# Mutating a minibinder against an IclR family regulator

An exposed strand flanked by loops poses a mixed chemical problem: a binder must replace the water around polar backbone groups while also fitting the hydrophobic side chains between them. The site studied here was such a surface, on an IclR family transcriptional regulator from Lentisphaerota.

Target sequence, possibly a single domain of the protein: MIHSVEKAFKLLNAVAAQGDWTGVRELARLTGINPATAQQLLKTMQKSGYLDFDENSRRYKIGISAVLLGNAVDLPDKIAEFAKPYIDEIFDEFNETTVAITMERGVVLSVYWRQSTKELSVAPPNRRIIPNPHVTASGLALLSYQSQEFLSNYISNHSDIKDKKEFLLILKDIKEKGYAEAINLNGSGVAAYGAPAFDASGKAVLSIGWSIPLTRFSDEIKSQIISRMLNSAKKINDTLKGI

Starting minibinder, 77 residues: MENSFRFKLGDKELEFYLEEDENGKVKKIYLIDIEGFNSKKQQELQKELLESLKKDYTAEELLEKIEKFFEELEKEE

A model of the two together, with the target as the first chain:
Amino acid sequence: MIHSVEKAFKLLNAVAAQGDWTGVRELARLTGINPATAQQLLKTMQKSGYLDFDENSRRYKIGISAVLLGNAVDLPDKIAEFAKPYIDEIFDEFNETTVAITMERGVVLSVYWRQSTKELSVAPPNRRIIPNPHVTASGLALLSYQSQEFLSNYISNHSDIKDKKEFLLILKDIKEKGYAEAINLNGSGVAAYGAPAFDASGKAVLSIGWSIPLTRFSDEIKSQIISRMLNSAKKINDTLKGI
Amino acid sequence: MENSFRFKLGDKELEFYLEEDENGKVKKIYLIDIEGFNSKKQQELQKELLESLKKDYTAEELLEKIEKFFEELEKEE
């Protein structure tokens, strides 16, 4: 194990997860890396084009080299093509913002979405990488099927998760129900539902998310979306088993 | 969202995007991020947003009304 290489990737992933210009002190705090070491590694990645640096704010953001590297992989596009008919079906029924997400090597990606056409609606994801999947219903559904080792590392890297035991109980409940529910989570103003879907090996390869502003949320809509989410997940699972 | 708007006061936050018609009147609000309000205050906030959409406000007029209402909601807590 080359520790400096490991730390460089940890910092790079932290910048990507923030999704905007982020400073050395914050990145060091998020990763647990010594600030002097973090500064040195961030500067190296900036010089290679994997990070951009704003001299005025002295902050870092993902650079063009990372974008070009991502273009070498078309897997998210294939997942988006696969997810599209299922997302479209849910969206056509409810006209509420509906998303598909996936996890690749511990990174959660938005791969397809439909945005509500109503006057007041939930905005779709504004970036490909989802930095805090645990604050979304679809992300919670996906996390609920990750290994204990992955979840321990995930919790240690997200300081807003204050109670590990409570968090794991939430994931266990999602696993038992087959869907995640997040009503006004952290004062979000939305009710959200998420359901994971699995390939033939039992790996959660996709999660569907749906969200509605609280002012339109009702017990009737709740019953309808839970039924739809479970049915859609079943259709996806049946399709992936036939492959 | 390049043209998003964000109000933050204490632990309360409201971030959103607006869509205008051809006459510069706001017709849609897209909620990006809201934090800190309980369900009752969220209902009040969202009802105010919906009522504001009925008023044919320009973006400037709508932002002023929403900011004032946001500040009043924060003070009630």
């Amino acid at each position: 194990m080359i520790h400096s290489v490991e730390k460089a990737f940890k910092l790079l992933n932290a910048v990507a997860a923030q999704g905007d210009w982020t400073g050395v002190r914050e990145l060091a705090r998020l990763t647990g890396i010594n600030p002097a070491t973090a500064q040195q590694l961030l500067k190296t990645m900036q010089k290679s084009g994997y990070l951009d640096f704003d001299e005025n704010s002295r902050r870092y953001k993902i650079g063009i080299s990372a974008v070009l590297l991502g273009n070498a992989v078309d897997l998210p596009d294939k997942i988006a093509e696969f997810a599209k008919p299922y997302i479209d079906e849910i969206f056509d029924e409810f006209n509420e913002t509906t998303v598909a997400i996936t996890m690749e090597r511990g990174v959660v990606l938005s791969v397809y979405w439909r945005q509500s056409t109503k006057e007041l609606s939930v905005a779709p994801p504004n970036r490909r990488i989802i930095p805090n999947p645990h604050v979304t219903a679809s992300g919670l559904a996906l996390l609920s099927y990750q290994s204990q080792e992955f979840l321990s590392n995930y919790i240690s890297n997200h300081s807003d998760i204050k109670d590990k035991k409570e968090f794991l109980l939430i994931l266990k409940d999602i696993k038992e129900k087959g869907y995640a529910e997040a009503i006004n989570l952290n004062g979000s103003g939305v009710a959200a539902y998420g359901a994971p879907a699995f390939d033939a090996s039992g790996k959660a390869v996709l999660s569907i998310g749906w969200s509605i502003p609280l002012t339109r949320f009702s017990d009737e809509i709740k019953s309808q979306i839970i039924s739809r989410m479970l049915n859609s997940a079943k259709k996806i699972n049946d399709t992936l088993k036939g492959i | 969202m390049e043209n998003s708007f964000r109000f933050k006061l204490g632990d309360k936050e409201l971030e959103f995007y607006l869509e205008e018609d051809e006459n510069g009147k706001v017709k849609k609000i897209y909620l990006i991020d809201i934090e800190g309000f309980n369900s009752k205050k969220q209902q009040e906030l969202q009802k105010e947003l919906l009522e504001s959409l009925k008023k044919d406000y320009t973006a400037e007029e709508l932002l002023e009304k929403i900011e004032k209402f946001f500040e009043e909601l924060e003070k009630e807590e």

All structures and effects on binding were computational predictions, not measurements.

In the starting model, the binder's third strand paired with the target backbone at Glu119, Ser121 and Ala123. The following loop met target Asn184 and Asn186, and the first helix lay against target Leu120 and Pro213 through Thr215. Every residue numbered above 100 belongs to the target, and all others to the binder. Each mutant was made from, and compared with, the best design so far, called the baseline.

1. L53M replaced a leucine in the binder's first helix that rested against target Glu119. Engineered into the baseline, the mutation loosened predicted binding and was dropped. Methionine reached both Glu119 and Leu120, but binder Gln43 lost its packing against Leu214, as did Leu49 against Leu120. The longer side chain may have unsettled the helix.

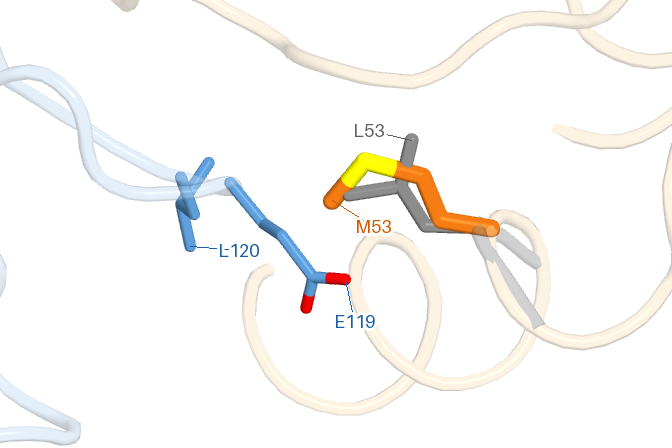
L53M beside target Glu119 and Leu120, with the old side chain gray, the new one orange and target residues blue. Dashes in these pictures mark polar contacts in a single prediction; the discussion ignores those that don't recur across predictions.

2. I32M and L49A changed a third-strand isoleucine that grazed target Ala123 and a helix leucine that lay against target Leu120. Per the model, the pair probably lowered affinity sharply, and neither was kept. Met32 settled against Ala123 and binder Tyr30 against Ser121, while Ala49 made no lasting contact. Uncovering part of Leu120 may have outweighed those gains, although the mutations were not tested separately.

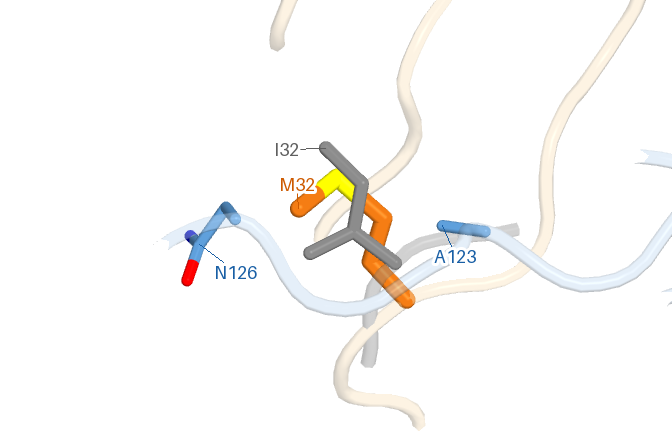
I32M with target Ala123 and Asn126.

3. Q43I replaced a helix glutamine that leaned on target Leu214 and hydrogen-bonded to its backbone. Relative to the baseline, predicted affinity was raised, and the mutation was carried forward. Isoleucine gave up the hydrogen bond but stayed against Leu214. A branched hydrocarbon plausibly suited that leucine better than a flexible, polar side chain did.

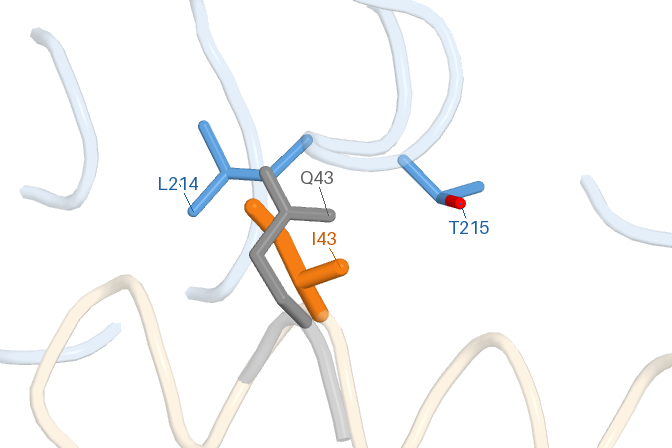
Q43I with target Leu214 and Thr215.

4. Q46E altered a helix glutamine that nestled among target Leu120, Pro213 and Thr215 and hydrogen-bonded to the backbone of Gly189, Leu214 and Thr215. Introducing it greatly lowered computed binding, so Gln46 stayed. Glutamate kept most of these contacts but lost the bond to Gly189. Although similar in shape to glutamine, a charged glutamate cannot donate a side-chain hydrogen bond, and burying its charge was probably costly.

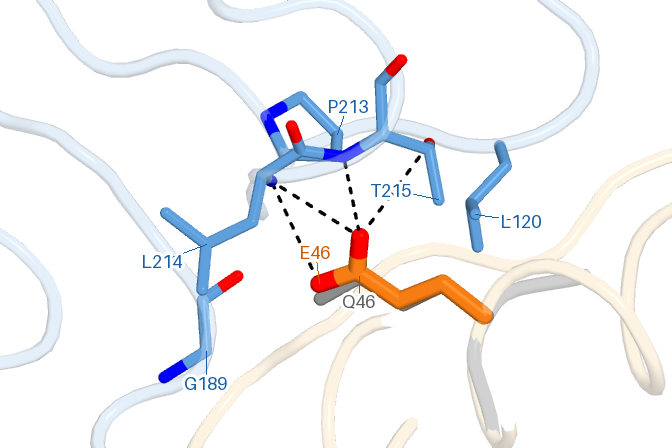
Q46E among target Leu120, Gly189, Pro213, Leu214 and Thr215.

5. Y30A removed a third-strand tyrosine that touched target Gln115 and Ala123 and hydrogen-bonded to the former. The mutation made the design a better predicted binder, and this mutant became the baseline. Alanine retained only the Ala123 contact, while binder Leu31 lost touch with Pro213 and Leu49 with Leu120. These losses did not explain the gain, though the bulky ring may have crowded the paired strands.

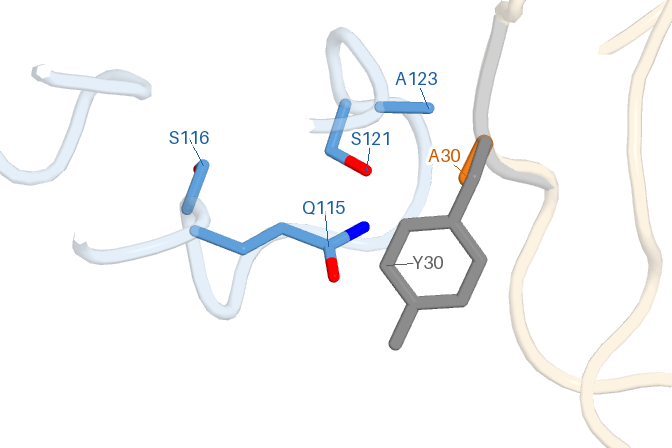
Y30A with target Gln115, Ser116, Ser121 and Ala123.

6. D11N and Q42A came together. Binder Asp11, in a loop, had no persistent target contact, whereas Gln42, in the helix, bonded to the backbone of target Gly187 and touched Gly189 and Leu214. The computed change in binding was an increase, and both joined the baseline. Asn11 stayed clear of the target, Ala42 only skimmed it, and binder Phe37 gained a backbone hydrogen bond to Gly187. The smaller side chain may have let the loops meet directly, but neither mutation could be credited alone.

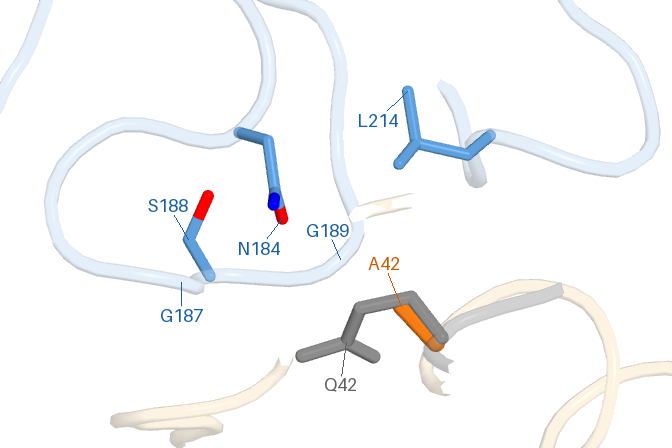
Q42A with target Asn184, Gly187, Ser188, Gly189 and Leu214.

7. L31I and I34M both fell in the third strand, where Leu31 touched target Leu120 and paired with the backbone of Ser121 and Ala123, and Ile34 met Ser188. Built into the baseline, they roughly preserved predicted binding and were not adopted. Ile31 reproduced the leucine's contacts, and Met34 reached Gly189 as well as Ser188. Both positions seemed to tolerate a similar hydrophobic residue, unless opposing effects cancelled.

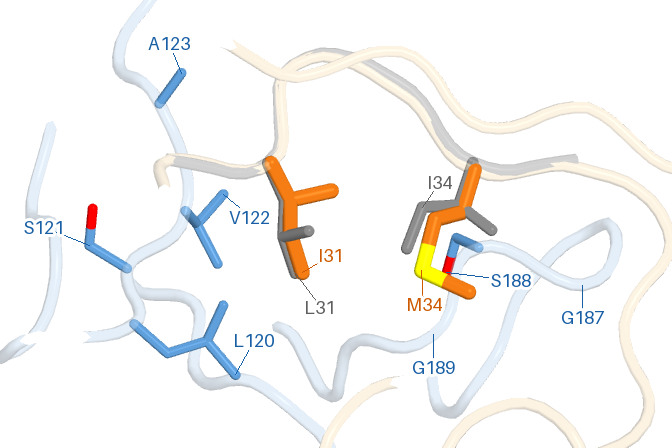
L31I and I34M with target Leu120 through Ala123 and Gly187 through Gly189.

8. N38T changed a loop asparagine that only brushed target Asn184. According to the model, it probably left affinity about the same, and the baseline stood. Threonine made equally glancing contact, suggesting that neither side chain contributed much.

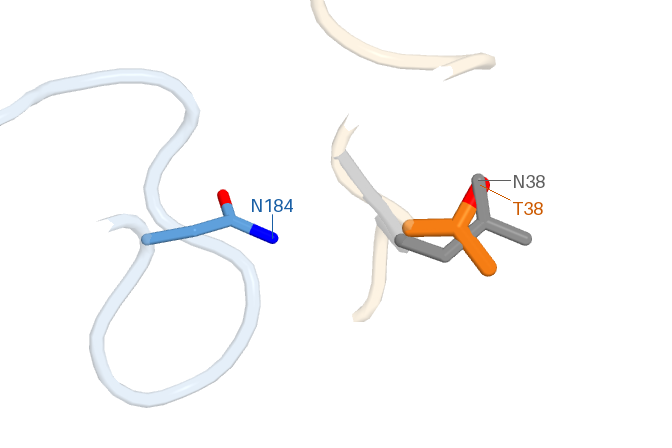
N38T beside target Asn184.

9. Y57L replaced a loop tyrosine with no sustained hold on the target. Modelled affinity was neither clearly raised nor lowered, so tyrosine remained. Leucine also stayed out of the interface, which likely explained the indifference.

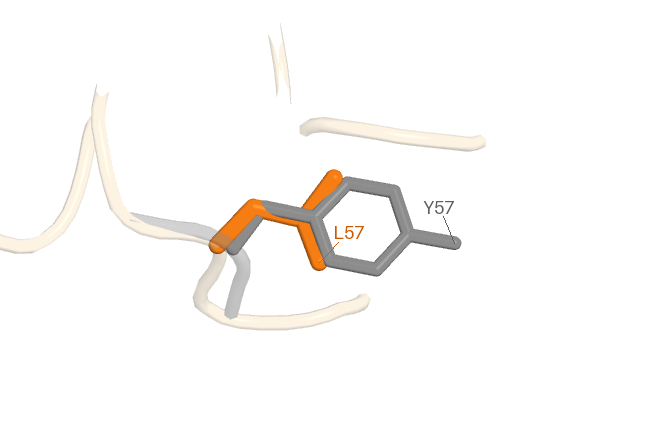
Y57L, with no target residue near enough to be drawn.

10. I43L exchanged the helix isoleucine lying against target Leu214 for its isomer. Introducing it lowered predicted binding, and Ile43 was retained. Leucine touched Thr215 as well as Leu214, but the backbone bond from binder Phe37 to Gly187 disappeared. Because both residues are hydrophobic and equal in size, the position of the branch probably mattered.

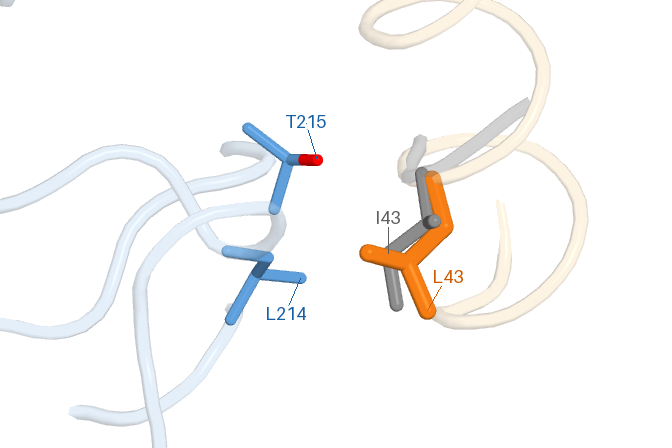
I43L with target Leu214 and Thr215.

11. Y17L removed a second-strand tyrosine that hydrogen-bonded to target Gln115 in the baseline. It made the design a poorer predicted binder and was set aside. Leucine made only faint contact with Ala123, and binder Phe37 lost its bond to Gly187. The tyrosine's reach and hydroxyl group were probably what allowed it to engage Gln115.

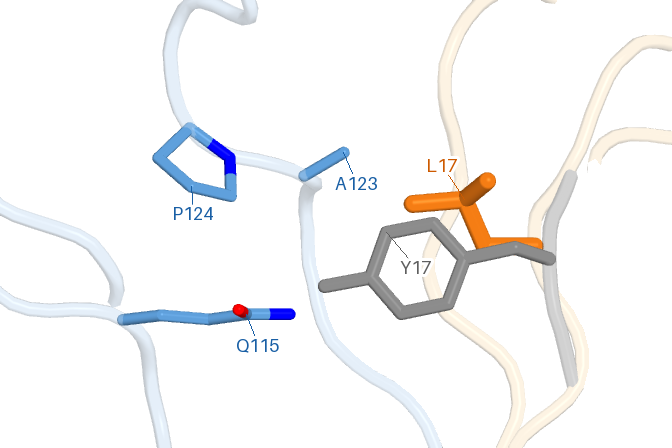
Y17L with target Gln115, Ala123 and Pro124.

12. I34M and E35Y changed third-strand neighbours: Ile34 sat against target Ser188, while Glu35 grazed Asn186 and Gly187. The computed change in binding was essentially none, and the baseline was kept. Met34 added contact with Gly189, while Tyr35 lay against Asn186 and formed a backbone hydrogen bond with Gly187. The added contacts may merely have repaid the cost of displacing water from this polar loop.

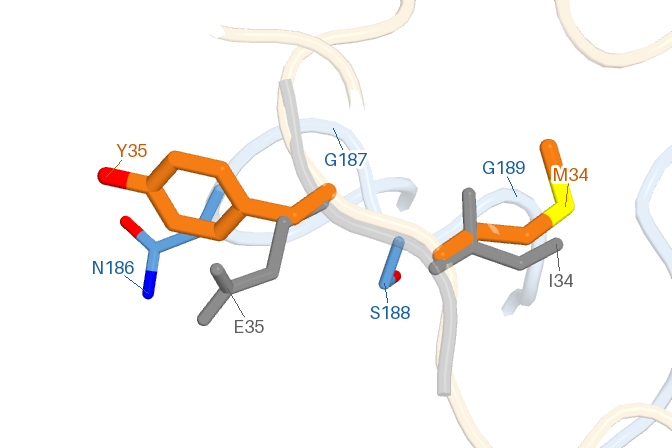
I34M and E35Y with target Asn186 through Gly189.

13. Q46T shortened the helix glutamine that bridged the backbone of target Gly189, Leu214 and Thr215. Placed in the baseline, it severely loosened predicted binding and was rejected. Threonine made none of those bonds, and binder Phe37 lost its bonds to Asn184 and Gly187. New contacts from binder Ile34, Lys47 and Leu49 did not compensate. Threonine was probably too short to span the gap.

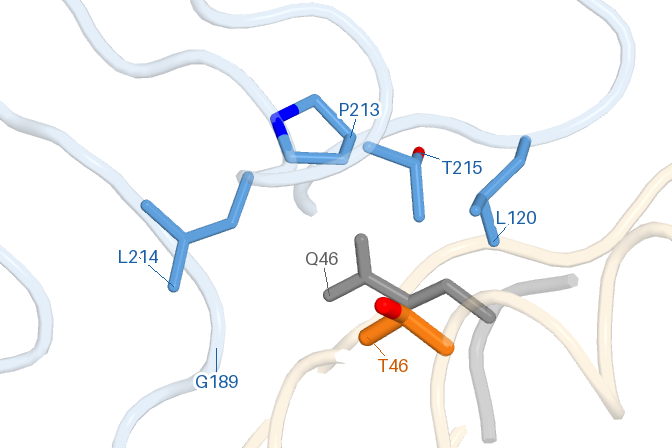
Q46T among target Leu120, Gly189, Pro213, Leu214 and Thr215.

14. F37V replaced the loop phenylalanine whose backbone bonded to target Asn184 and Gly187. Per the model, it probably lowered affinity, so Phe37 stayed. Valine kept the Asn184 bond but lost the one to Gly187, while binder Ile34 gained a backbone bond to Ser188. The phenylalanine side chain may have acted indirectly, by shaping the loop.

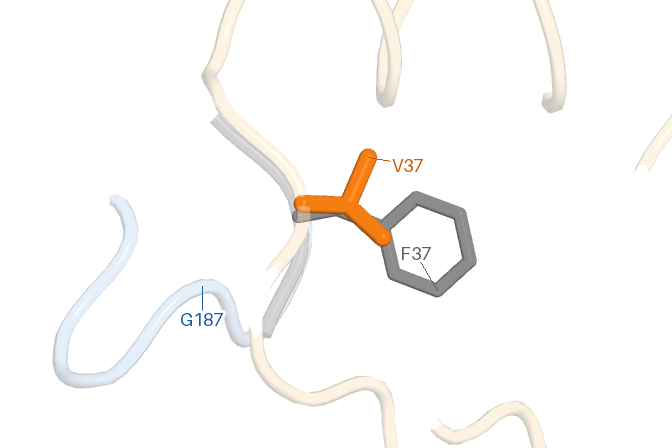
F37V beside target Gly187.

15. Q46N kept the amide that bonded to the backbone of target Gly189, Leu214 and Thr215, but on a side chain one carbon shorter. Relative to the baseline, predicted affinity was greatly lowered, and the mutant was discarded. Asparagine touched Leu120 and Thr215 without forming those bonds, and binder Phe37 lost its link to Gly187. The amide apparently needed glutamine's full reach.

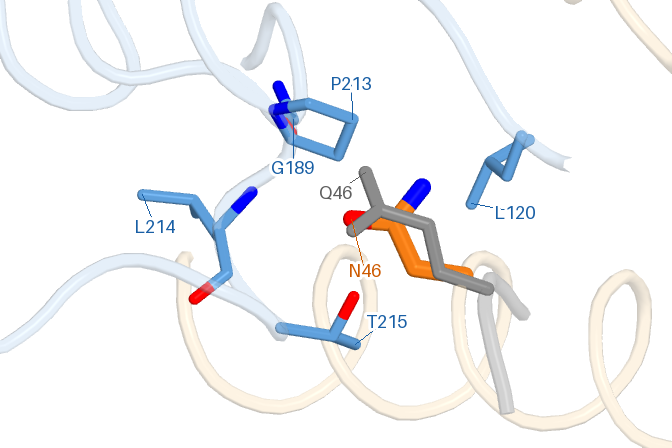
Q46N among target Leu120, Gly189, Pro213, Leu214 and Thr215.

16. L31A trimmed the third-strand leucine that covered target Leu120 and paired with Ser121 and Ala123. Introducing it cut modelled binding steeply, so leucine was retained. The backbone pairing survived, but the Leu120 contact vanished, as did the links from binder Tyr17 to Gln115, Ile34 to Ser188 and Phe37 to Gly187. Hydrophobic bulk here probably helped seat the wider interface, consistent with the earlier tolerance of isoleucine.

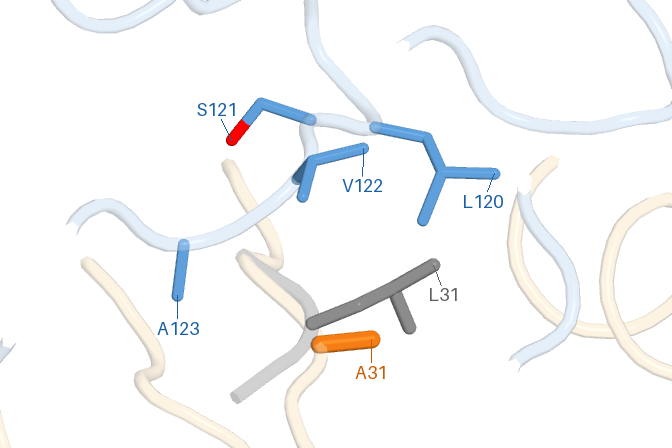
L31A with target Leu120 through Ala123.

17. E15K reversed the charge of a second-strand glutamate that had no regular contact with the target. It yielded a roughly equivalent predicted binder and was not carried forward. Lysine found no target partner either, suggesting that charge at this position mattered little.

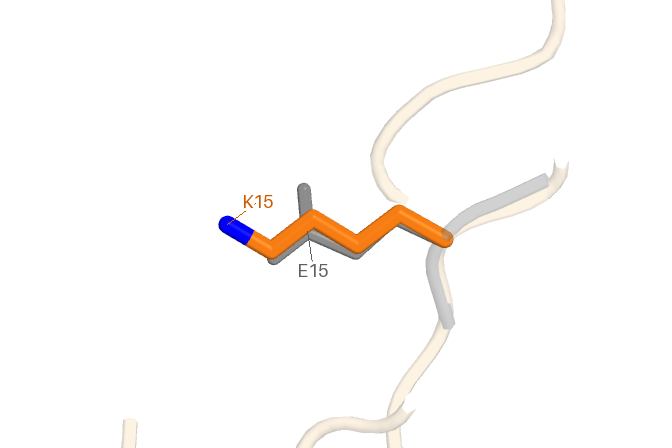
E15K, with no target residue near enough to be drawn.

18. Q46H put a ring in place of the helix glutamine that bonded to the backbone of target Gly189, Leu214 and Thr215. The computed change in binding was a decrease, and the baseline held. Histidine touched Leu120, Gly189, Pro213 and Thr215 but formed none of the hydrogen bonds. Filling the space without a negative charge may explain why it cost less than glutamate, threonine or asparagine.

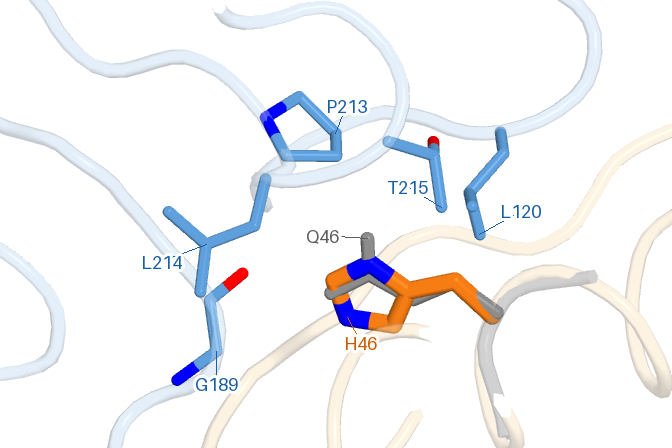
Q46H among target Leu120, Gly189, Pro213, Leu214 and Thr215.

The best design overall was mutant 6, carrying D11N, Y30A, Q42A and Q43I. Its predicted binding was far better than that of the start, and its interface was modelled with confidence.

Final sequence: MENSFRFKLGNKELEFYLEEDENGKVKKIALIDIEGFNSKKAIELQKELLESLKKDYTAEELLEKIEKFFEELEKEE

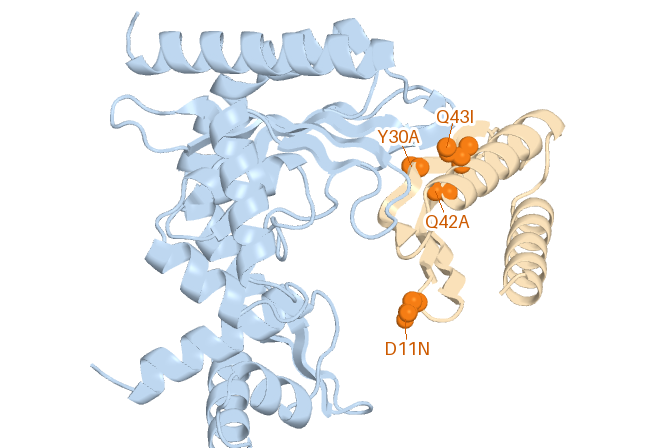
The whole final complex, with the target pale blue, the binder pale orange and side chains that differ from the start as orange spheres.

The predictions favored a binder that paired its third strand with target Glu119 through Ala123 and placed glutamine at position 46. That long, neutral amide reached the backbone of target Gly189, Leu214 and Thr215, and every replacement tried fared worse. They also favored a bulky aliphatic residue at position 31 against target Leu120, isoleucine at 43 against Leu214, tyrosine at 17 within reach of Gln115, and phenylalanine at 37 in the loop meeting Asn184 and Gly187. Alanine was preferred to tyrosine at 30 and appeared to suit 42, although that mutation was tested only alongside D11N.

The predictions argued most strongly against an acidic or shortened side chain at 46, alanine at 31, and the I32M and L49A pair. Methionine at 53 was also unfavorable, while the mutations tried at 15, 34, 35, 38 and 57 made little difference. Added contacts alone were a poor guide to predicted binding, which seemed to depend on side chains that fitted the target's leucines while letting the two backbones meet.